# Shaping a minibinder against cyclic pyranopterin monophosphate synthase

The surface this binder covers centres on a helix with exposed hydrophobic side chains. On one side runs a strand whose backbone offers hydrogen bonds, and on the other lies a loop mixing charged and nonpolar residues. It belongs to the target, bacterial cyclic pyranopterin monophosphate synthase, an enzyme of molybdenum cofactor biosynthesis.

Target sequence: MSTDQFTHIDDAGNPRMVDVSEKKPTTRTAKAQALVQVGPEILQHLQGDELITKKGPVFQTAIIAGVMGAKQTASLIPFCHPLGLEDCQVHVAVRNNKIVIDSVVTITAKTGVEMEALTAVTVAALTVYDMCKALSHNIVIEEIKLMSKTGGKKDFHR

Starting binder, 65 residues: MISSADREILRAFRRLRKYPIDISDEQIMHLFGRVAESVGPETAAELHRVLKEIRRRKRRERRRR

Structure prediction before any mutation:
Amino acid sequence: MSTDQFTHIDDAGNPRMVDVSEKKPTTRTAKAQALVQVGPEILQHLQGDELITKKGPVFQTAIIAGVMGAKQTASLIPFCHPLGLEDCQVHVAVRNNKIVIDSVVTITAKTGVEMEALTAVTVAALTVYDMCKALSHNIVIEEIKLMSKTGGKKDFHR
Amino acid sequence: MISSADREILRAFRRLRKYPIDISDEQIMHLFGRVAESVGPETAAELHRVLKEIRRRKRRERRRR
Repeated sequence: MSTDQFTHIDDAGNPRMVDVSEKKPTTRTAKAQALVQVGPEILQHLQGDELITKKGPVFQTAIIAGVMGAKQTASLIPFCHPLGLEDCQVHVAVRNNKIVIDSVVTITAKTGVEMEALTAVTVAALTVYDMCKALSHNIVIEEIKLMSKTGGKKDFHR
Repeated sequence: MISSADREILRAFRRLRKYPIDISDEQIMHLFGRVAESVGPETAAELHRVLKEIRRRKRRERRRR
């Protein structure tokens, strides 16, 4: 196996050997966002910071689903490996007449958690869709995107 | 011990108590089962306590109607 055996130059300018191809665990954080257009027929069911339908409270159910989804990313995305998530937060709110779903996932690991963050908002968005679909046929999950990642080889911020 | 991810689930599940839930006992038990499979045993026990509170509230509300 040809691996990451290579000479690296340290901060003092000296060559050093990397003995193994394994990365070192670091604290990795990823944030993702989904936008769901639900329309005014659905938004009129908004009561404070929650959307109430016949099936119950939409935002709280979507939060639960999103965290569950993040935990199950490896069973859905074939090239993802199982990870023990340390923190996963999902927030759901209305902004500009759209339902905005944000996730923040943190782990100490050798690989990033951008797929877990993306899966969280995706499953939450599908849950919003499912709980609201009786009220409208015009629900659109408009965007699912990575907003930031840190702690890996290269940071990203949108 | 309850992980931070499990704590997020539990917080959201507890908030269900604040809202009217007009779904069947079968549906709420299904939700509980799915959530309990995703969390550690201490979290599952706390979810069960919250579920009992939700079901008790639903029974009281049906009798008042």

The binder's first helix makes most of the contacts, helped by the following loop and second helix. All structures and outcomes here are computed predictions, and none has been measured in an experiment. Each round starts from the best design so far, and its replacements are kept only if they improve on it.

## Along the target's central helix

Round 1 changes the binder's Glu8 to Tyr and Ile9 to Met, both in the first helix. Glu8 lies against target Ile63, Val67 and Gln89 and hydrogen-bonds to the backbone of Val90, while Ile9 touches target Val67. Relative to the starting design, the pair is predicted to make a poorer binder. Tyr8 keeps the hydrogen bond and Met9 also reaches target Ile64 and Met68, but binder Ala12 loses target Ile63. The added bulk may disturb how the helix sits.

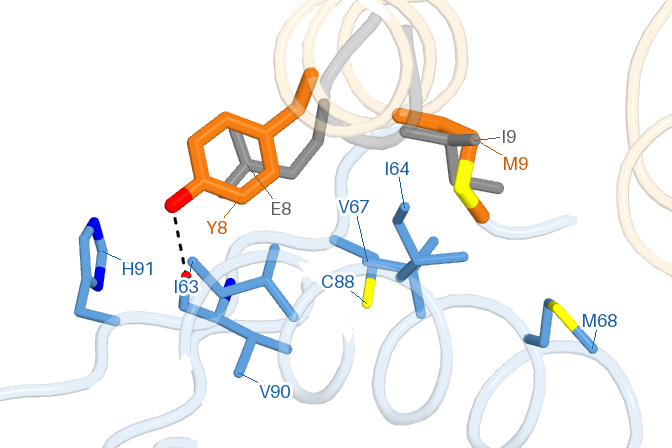
Glu8 to Tyr and Ile9 to Met near target Ile63, Val67, Met68 and Val90, with old side chains gray, new ones orange and target residues blue. Throughout, dashed lines are the polar contacts of just the one model drawn; a bond that most other predictions lack is treated as absent in the text.

Round 2 changes Asp6 to Trp, at a first-helix position that forms a salt bridge with target Lys71. Versus the best design so far, this variant is predicted to be much the weaker binder. It cannot be placed reliably on the target. Tryptophan has no charge to pair with lysine, and its large ring may also be hard to accommodate.

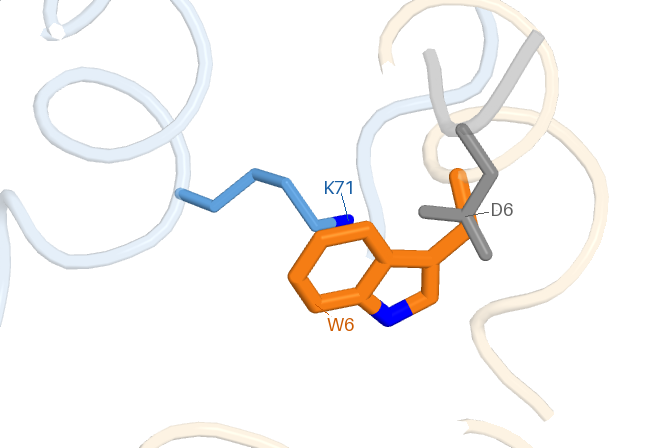
Asp6 to Trp beside target Lys71.

## The margins of the interface

Round 3 changes Arg34 to Glu in the second helix, where the arginine only grazes target Met68. The replacement weakens predicted binding. Glu34 grazes the same residue, so the contacts do not explain the cost of this charge reversal.

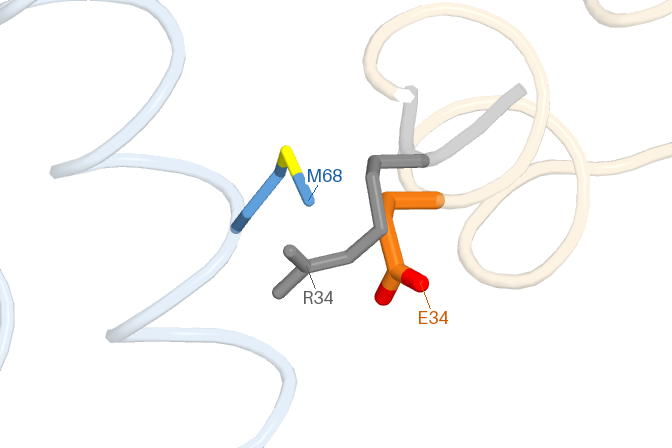
Arg34 to Glu beside target Met68.

Round 4 changes Ser24 to Asp, in the loop before the second helix, where serine has no lasting contact with the target. Following this replacement, the binder is expected to bind far more strongly, and Asp24 is carried forward.

Asp24 makes no lasting contact either, but the interface shifts. Binder Ala5 meets target Asp87, and target Gln60 gains a hydrogen bond from Arg15 and packing from Leu16. Binder Tyr19, Ile23 and Ser38 let go of target Pro57, Lys55 and Lys71, respectively. Aspartate often stabilizes the start of a helix, so it may act by settling the binder's own shape.

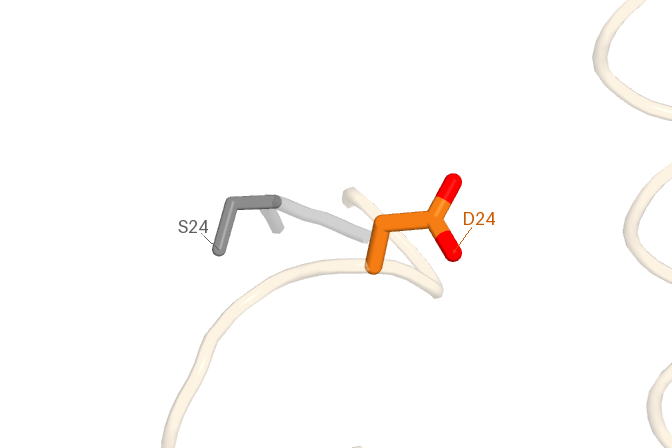
Ser24 to Asp, with the old binder laid onto the new pose and no target residue near enough to draw.

## The contact faces of the binder's helices

Round 5 changes Ala12 to Asn and Val35 to Phe. Ala12, in the first helix, nestles against target Ile63 and Ile64, and Val35, in the second, touches target Met68. Next to the best design so far, the variant is predicted to bind far worse. No dependable bound arrangement emerges. A polar amide against isoleucines and a large ring in a valine's space are both plausible causes, which this round cannot separate.

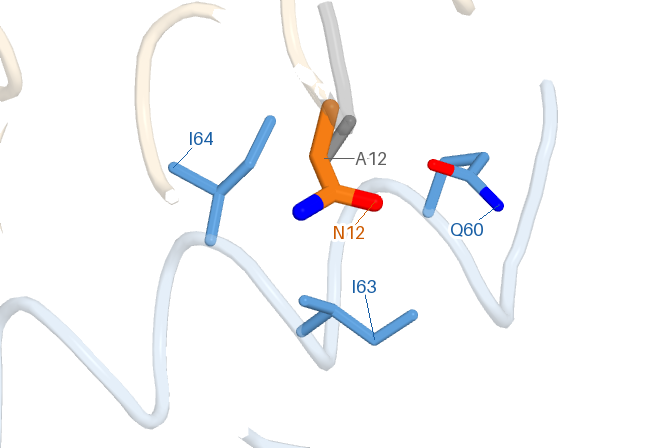
Ala12 to Asn near target Gln60, Ile63 and Ile64.

Round 6 changes Ala5 to Gly and Arg15 to Glu, toward opposite ends of the first helix. Ala5 shares a backbone hydrogen bond with target Glu86 and rests on Asp87 and Cys88, while Arg15 hydrogen-bonds to target Gln60. Together the replacements make a much poorer binder in the prediction. Gly5 only skims the target, Glu15 touches Gln60 without bonding, and binder Ser4 loses its backbone bond to Glu86. Glycine may loosen the helix, and glutamate cannot donate hydrogen bonds as arginine does.

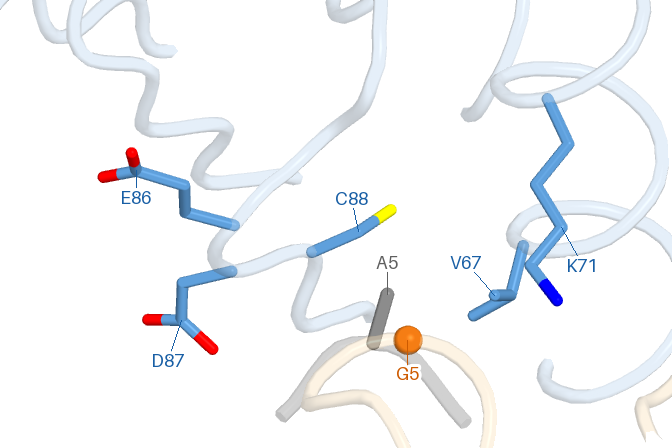
Ala5 to Gly near target Lys71, Glu86, Asp87 and Cys88.

Round 7 changes Gln27 to Phe in the second helix, where glutamine leans on target Lys55. This variant is predicted to be the weaker binder. The ring keeps Lys55 and adds target Pro57, Thr61 and Met131, but binder Tyr19 loses target Asp49 and Gln60, and Ala5 loses target Asp87. The extra local packing seems to come at the expense of the fit elsewhere.

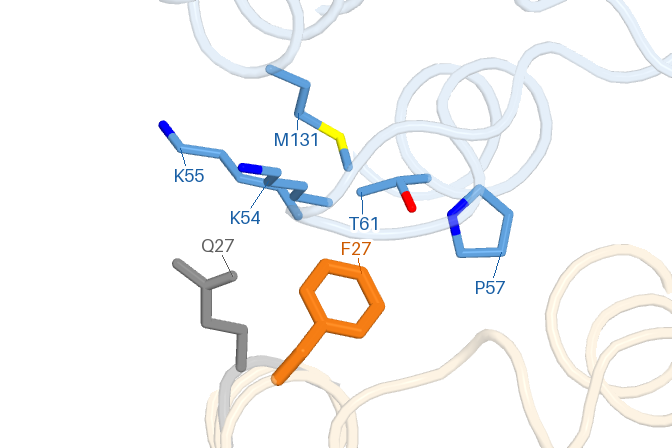
Gln27 to Phe among target Lys55, Pro57, Thr61 and Met131.

Round 8 changes Arg15 to Lys and Gln27 to Gly, the partners of target Gln60 and Lys55, respectively. The pair greatly weakens computed binding. Lys15 touches Gln60 without a hydrogen bond, and Gly27 falls out of contact. Positive charge alone may not substitute for arginine, although glycine could equally do harm by destabilizing the second helix.

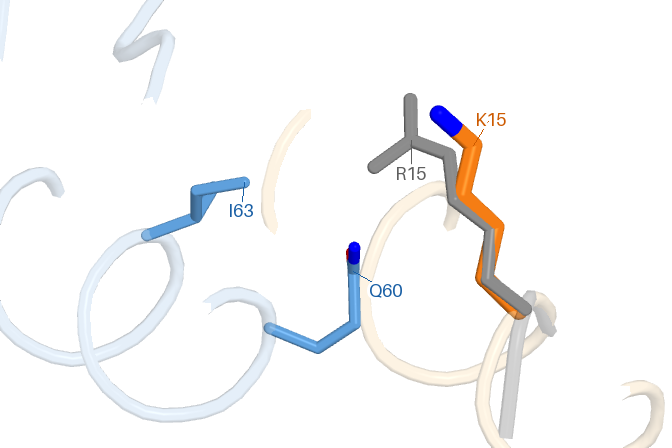
Arg15 to Lys near target Gln60 and Ile63.

Round 9 changes Ala5 to Val and Glu37 to Ala. Ala5 sits on the target strand from Glu86 to Cys88, whereas Glu37, in the second helix, has no regular target partner. Following these replacements, the binder is expected to bind more weakly. Val5 also reaches target Lys71 and Leu85, but it and Ser4 lose their backbone-to-backbone bonds with Glu86. Valine's branching may hold the helix off the strand, though Ala37, still out of contact, could contribute.

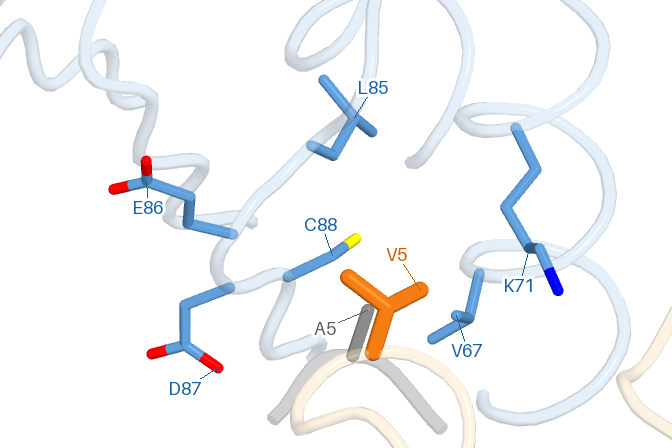
Ala5 to Val near target Lys71, Leu85, Glu86, Asp87 and Cys88.

## The flanking strand and loop

Round 10 changes Glu8 to Ile and Tyr19 to Arg. Glu8 bonds to the backbone of target Val90. Tyr19, in the binder's loop, hydrogen-bonds to target Asp49 and lies against Glu50, Ile52 and Gln60. Next to the best design so far, the variant is modelled as binding far worse. Ile8 still touches target Val67 and Gln89 but loses the hydrogen bond, and Arg19 trades all the tyrosine's partners for target Gln47. Both flanks probably suffer.

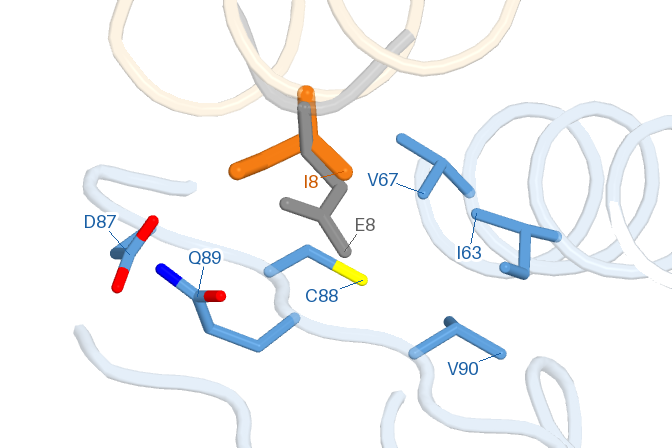
Glu8 to Ile near target Val67, Gln89 and Val90.

Round 11 changes Phe13 to Leu and Tyr19 to Pro. Phe13, in the first helix, covers target Ile64, and Tyr19 holds the target loop around Asp49. The replacements are predicted to make a much poorer binder. Leu13 still meets Ile64, but Pro19 has no lasting contact, and binder Arg15 loses its bond to target Gln60. The missing tyrosine is the likelier cause, though it is not isolated here.

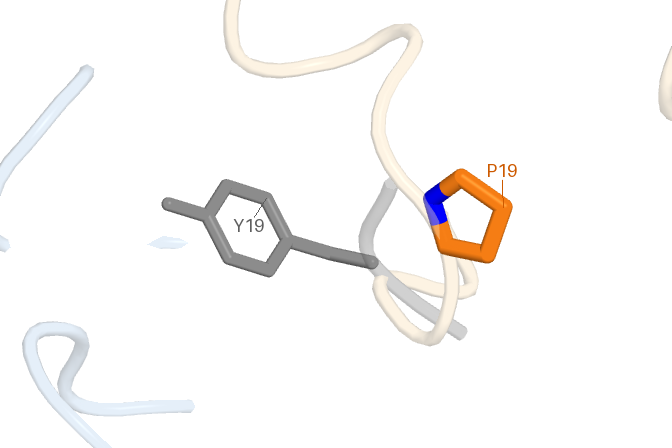
Tyr19 to Pro, with the old binder laid onto the new pose and no target residue near enough to draw.

Round 12 changes Ser3 to Tyr and Ser4 to Gly, where the first helix begins. Ser3 brushes target Leu85 and Glu86, while Ser4 shares a backbone bond with Glu86 and touches Asp87. This variant is expected to be the weaker binder. Tyr3 finds no stable partner, and both Gly4 and Ala5 lack the bonds to Glu86. Glycine's flexibility may fray the helix where it meets the strand.

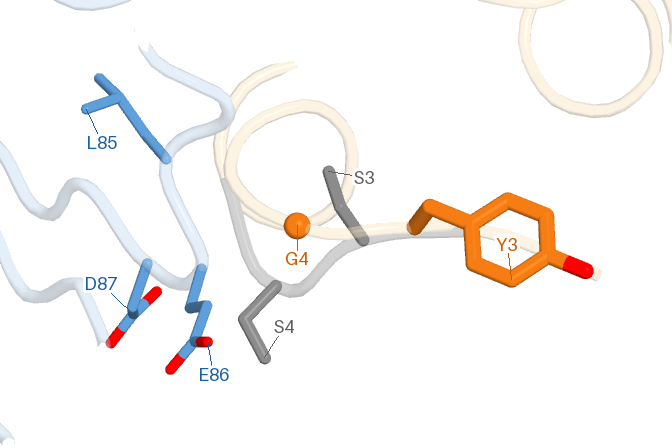
Ser4 to Gly and Ser3 to Tyr near target Leu85, Glu86 and Asp87.

Round 13 changes only Tyr19 to Asn, at the position facing target Asp49, Glu50, Ile52 and Gln60. The replacement sharply weakens predicted binding. Asn19 keeps none of those contacts. Asparagine can form hydrogen bonds, so it is probably tyrosine's reach and broad ring that are missed, which also fits the arginine and proline variants.

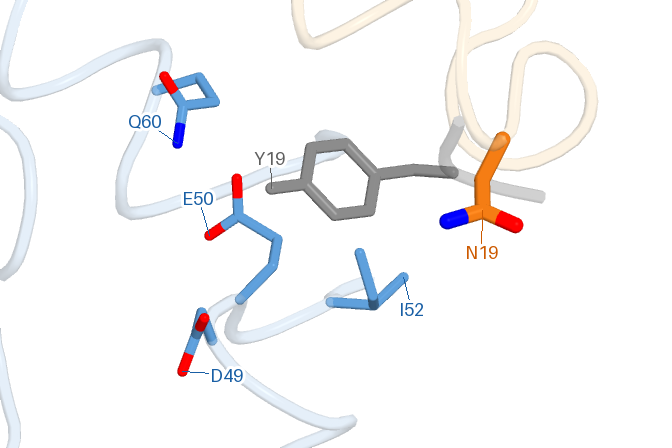
Tyr19 to Asn near target Asp49, Glu50, Ile52 and Gln60.

Round 14 changes Glu8 to Leu, where glutamate touches target Val67 and Gln89 and bonds to the Val90 backbone. Following this replacement, the binder is predicted to bind far more weakly. Its position on the target becomes uncertain. Like isoleucine, leucine has no polar side-chain group, which the strand's backbone appears to need here.

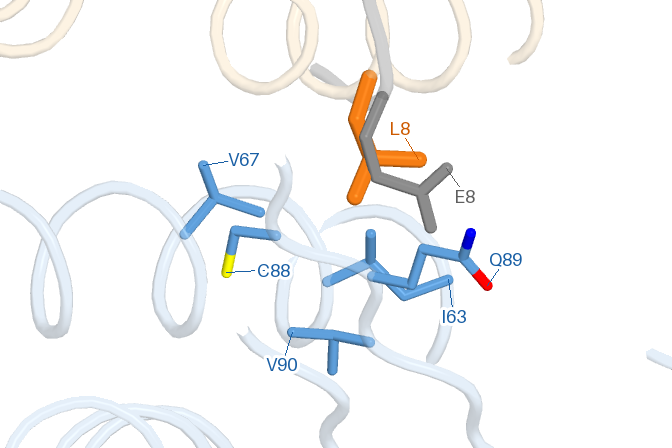
Glu8 to Leu near target Val67, Gln89 and Val90.

Round 15 changes Pro20 to Val, at a loop position in glancing contact with target Gln47. Next to the best design so far, the variant is computed to bind worse. Val20 makes no lasting contact, and its neighbour Tyr19 loses target Asp49 and Gln60 while gaining Pro57. Proline's rigidity may help aim the tyrosine.

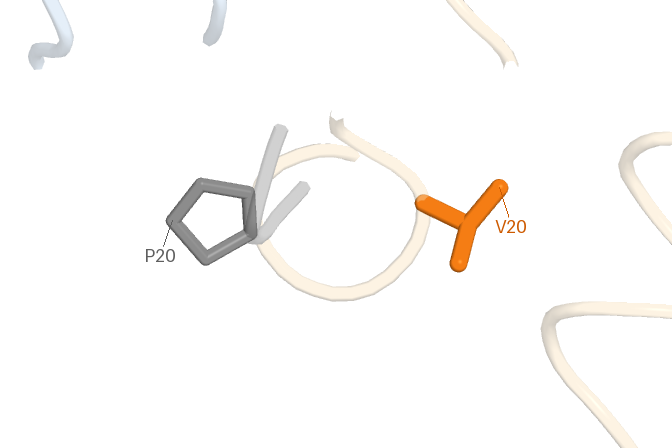
Pro20 to Val, with the old binder laid onto the new pose and no target residue near enough to draw.

Round 16 changes Glu8 to Tyr, now on its own, at the site bordered by target Val67, Gln89 and Val90. Relative to the best design so far, this makes a much poorer binder in the prediction. Tyr8 keeps the bond to Val90 and gains target Ile63, but leaves Val67. Binder Leu16 and Gln27 also lose target Gln60 and Lys55, respectively. As in round 1, a hydrogen bond seems insufficient when the side chain carrying it is bulky.

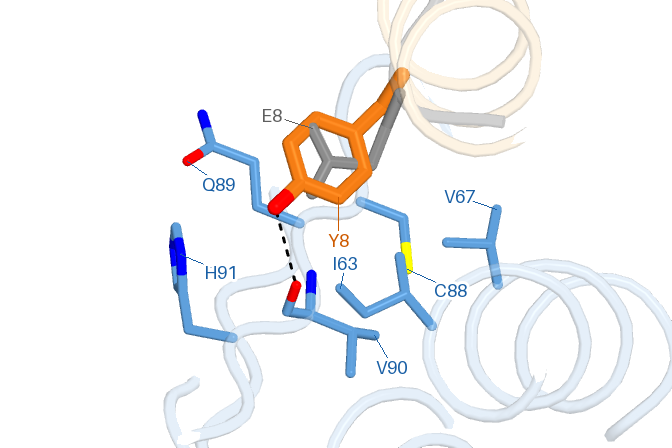
Glu8 to Tyr near target Ile63, Val67, Gln89 and Val90.

Round 17 changes Ser4 to Arg and Glu8 to Thr. Ser4 meets target Glu86 and Asp87, and Glu8 meets target Val67, Gln89 and Val90. Versus the best design so far, this variant is predicted to be the stronger binder, and both replacements are kept.

Arg4 preserves serine's contacts, including the backbone bond. Thr8 stays against Val67 and hydrogen-bonds to target Gln89 and the backbone of Cys88, while binder Val35 loses target Met68. Threonine's compact pairing of a methyl and a hydroxyl plausibly suits this boundary between hydrophobic helix and polar strand. Neither replacement is tried alone, however, so neither can take the credit.

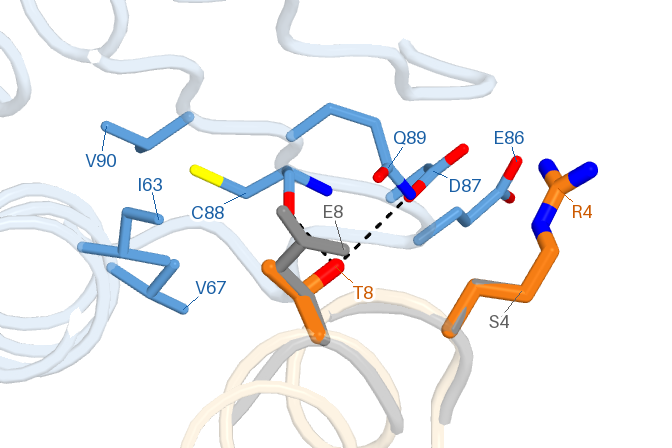
Glu8 to Thr and Ser4 to Arg near target Val67, Glu86, Asp87, Cys88 and Gln89.

## The whole interface

The best design overall carries Ser4 to Arg, Glu8 to Thr and Ser24 to Asp. It is predicted to bind far better than the starting design, with a confidently modelled interface.

Final sequence: MISRADRTILRAFRRLRKYPIDIDDEQIMHLFGRVAESVGPETAAELHRVLKEIRRRKRRERRRR

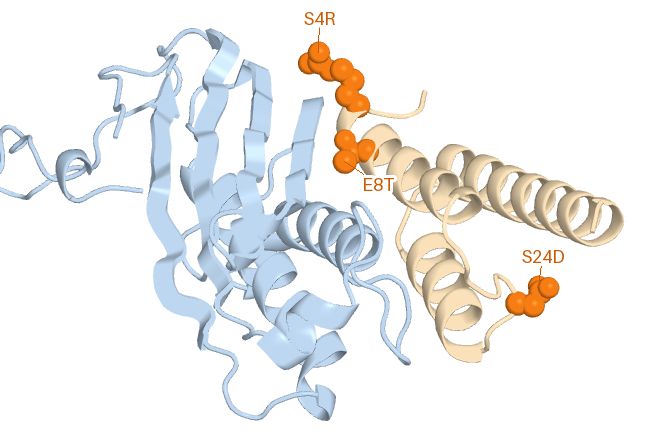
The final complex, with the target pale blue, the binder pale orange and side chains that differ from the start as orange spheres.

Over the target's central helix, the predictions favor a nonpolar binder face, here Ile9, Ala12, Phe13 and Leu31 around target Ile64. At its borders they favor an acidic Asp6 for target Lys71 and a hydrogen-bonding Arg15 for target Gln60.

At the strand, they favor binder positions 4 and 5 bonding through their backbones to target Glu86, with a small alanine at 5. Position 8 does best with a compact, polar threonine, in company with Arg4. At the target loop they favor the binder's aromatic Tyr19, backed by Pro20, and away from direct contact they strongly favor Asp24.

The predictions argue against tryptophan at 6, purely nonpolar or aromatic side chains at 8, losing Tyr19, phenylalanine at 27 and glutamate at 34. Paired replacements also caution against glycine in the contacting helices. Touching more of the target brings no predicted gain here when it costs the hydrogen bonds on either flank.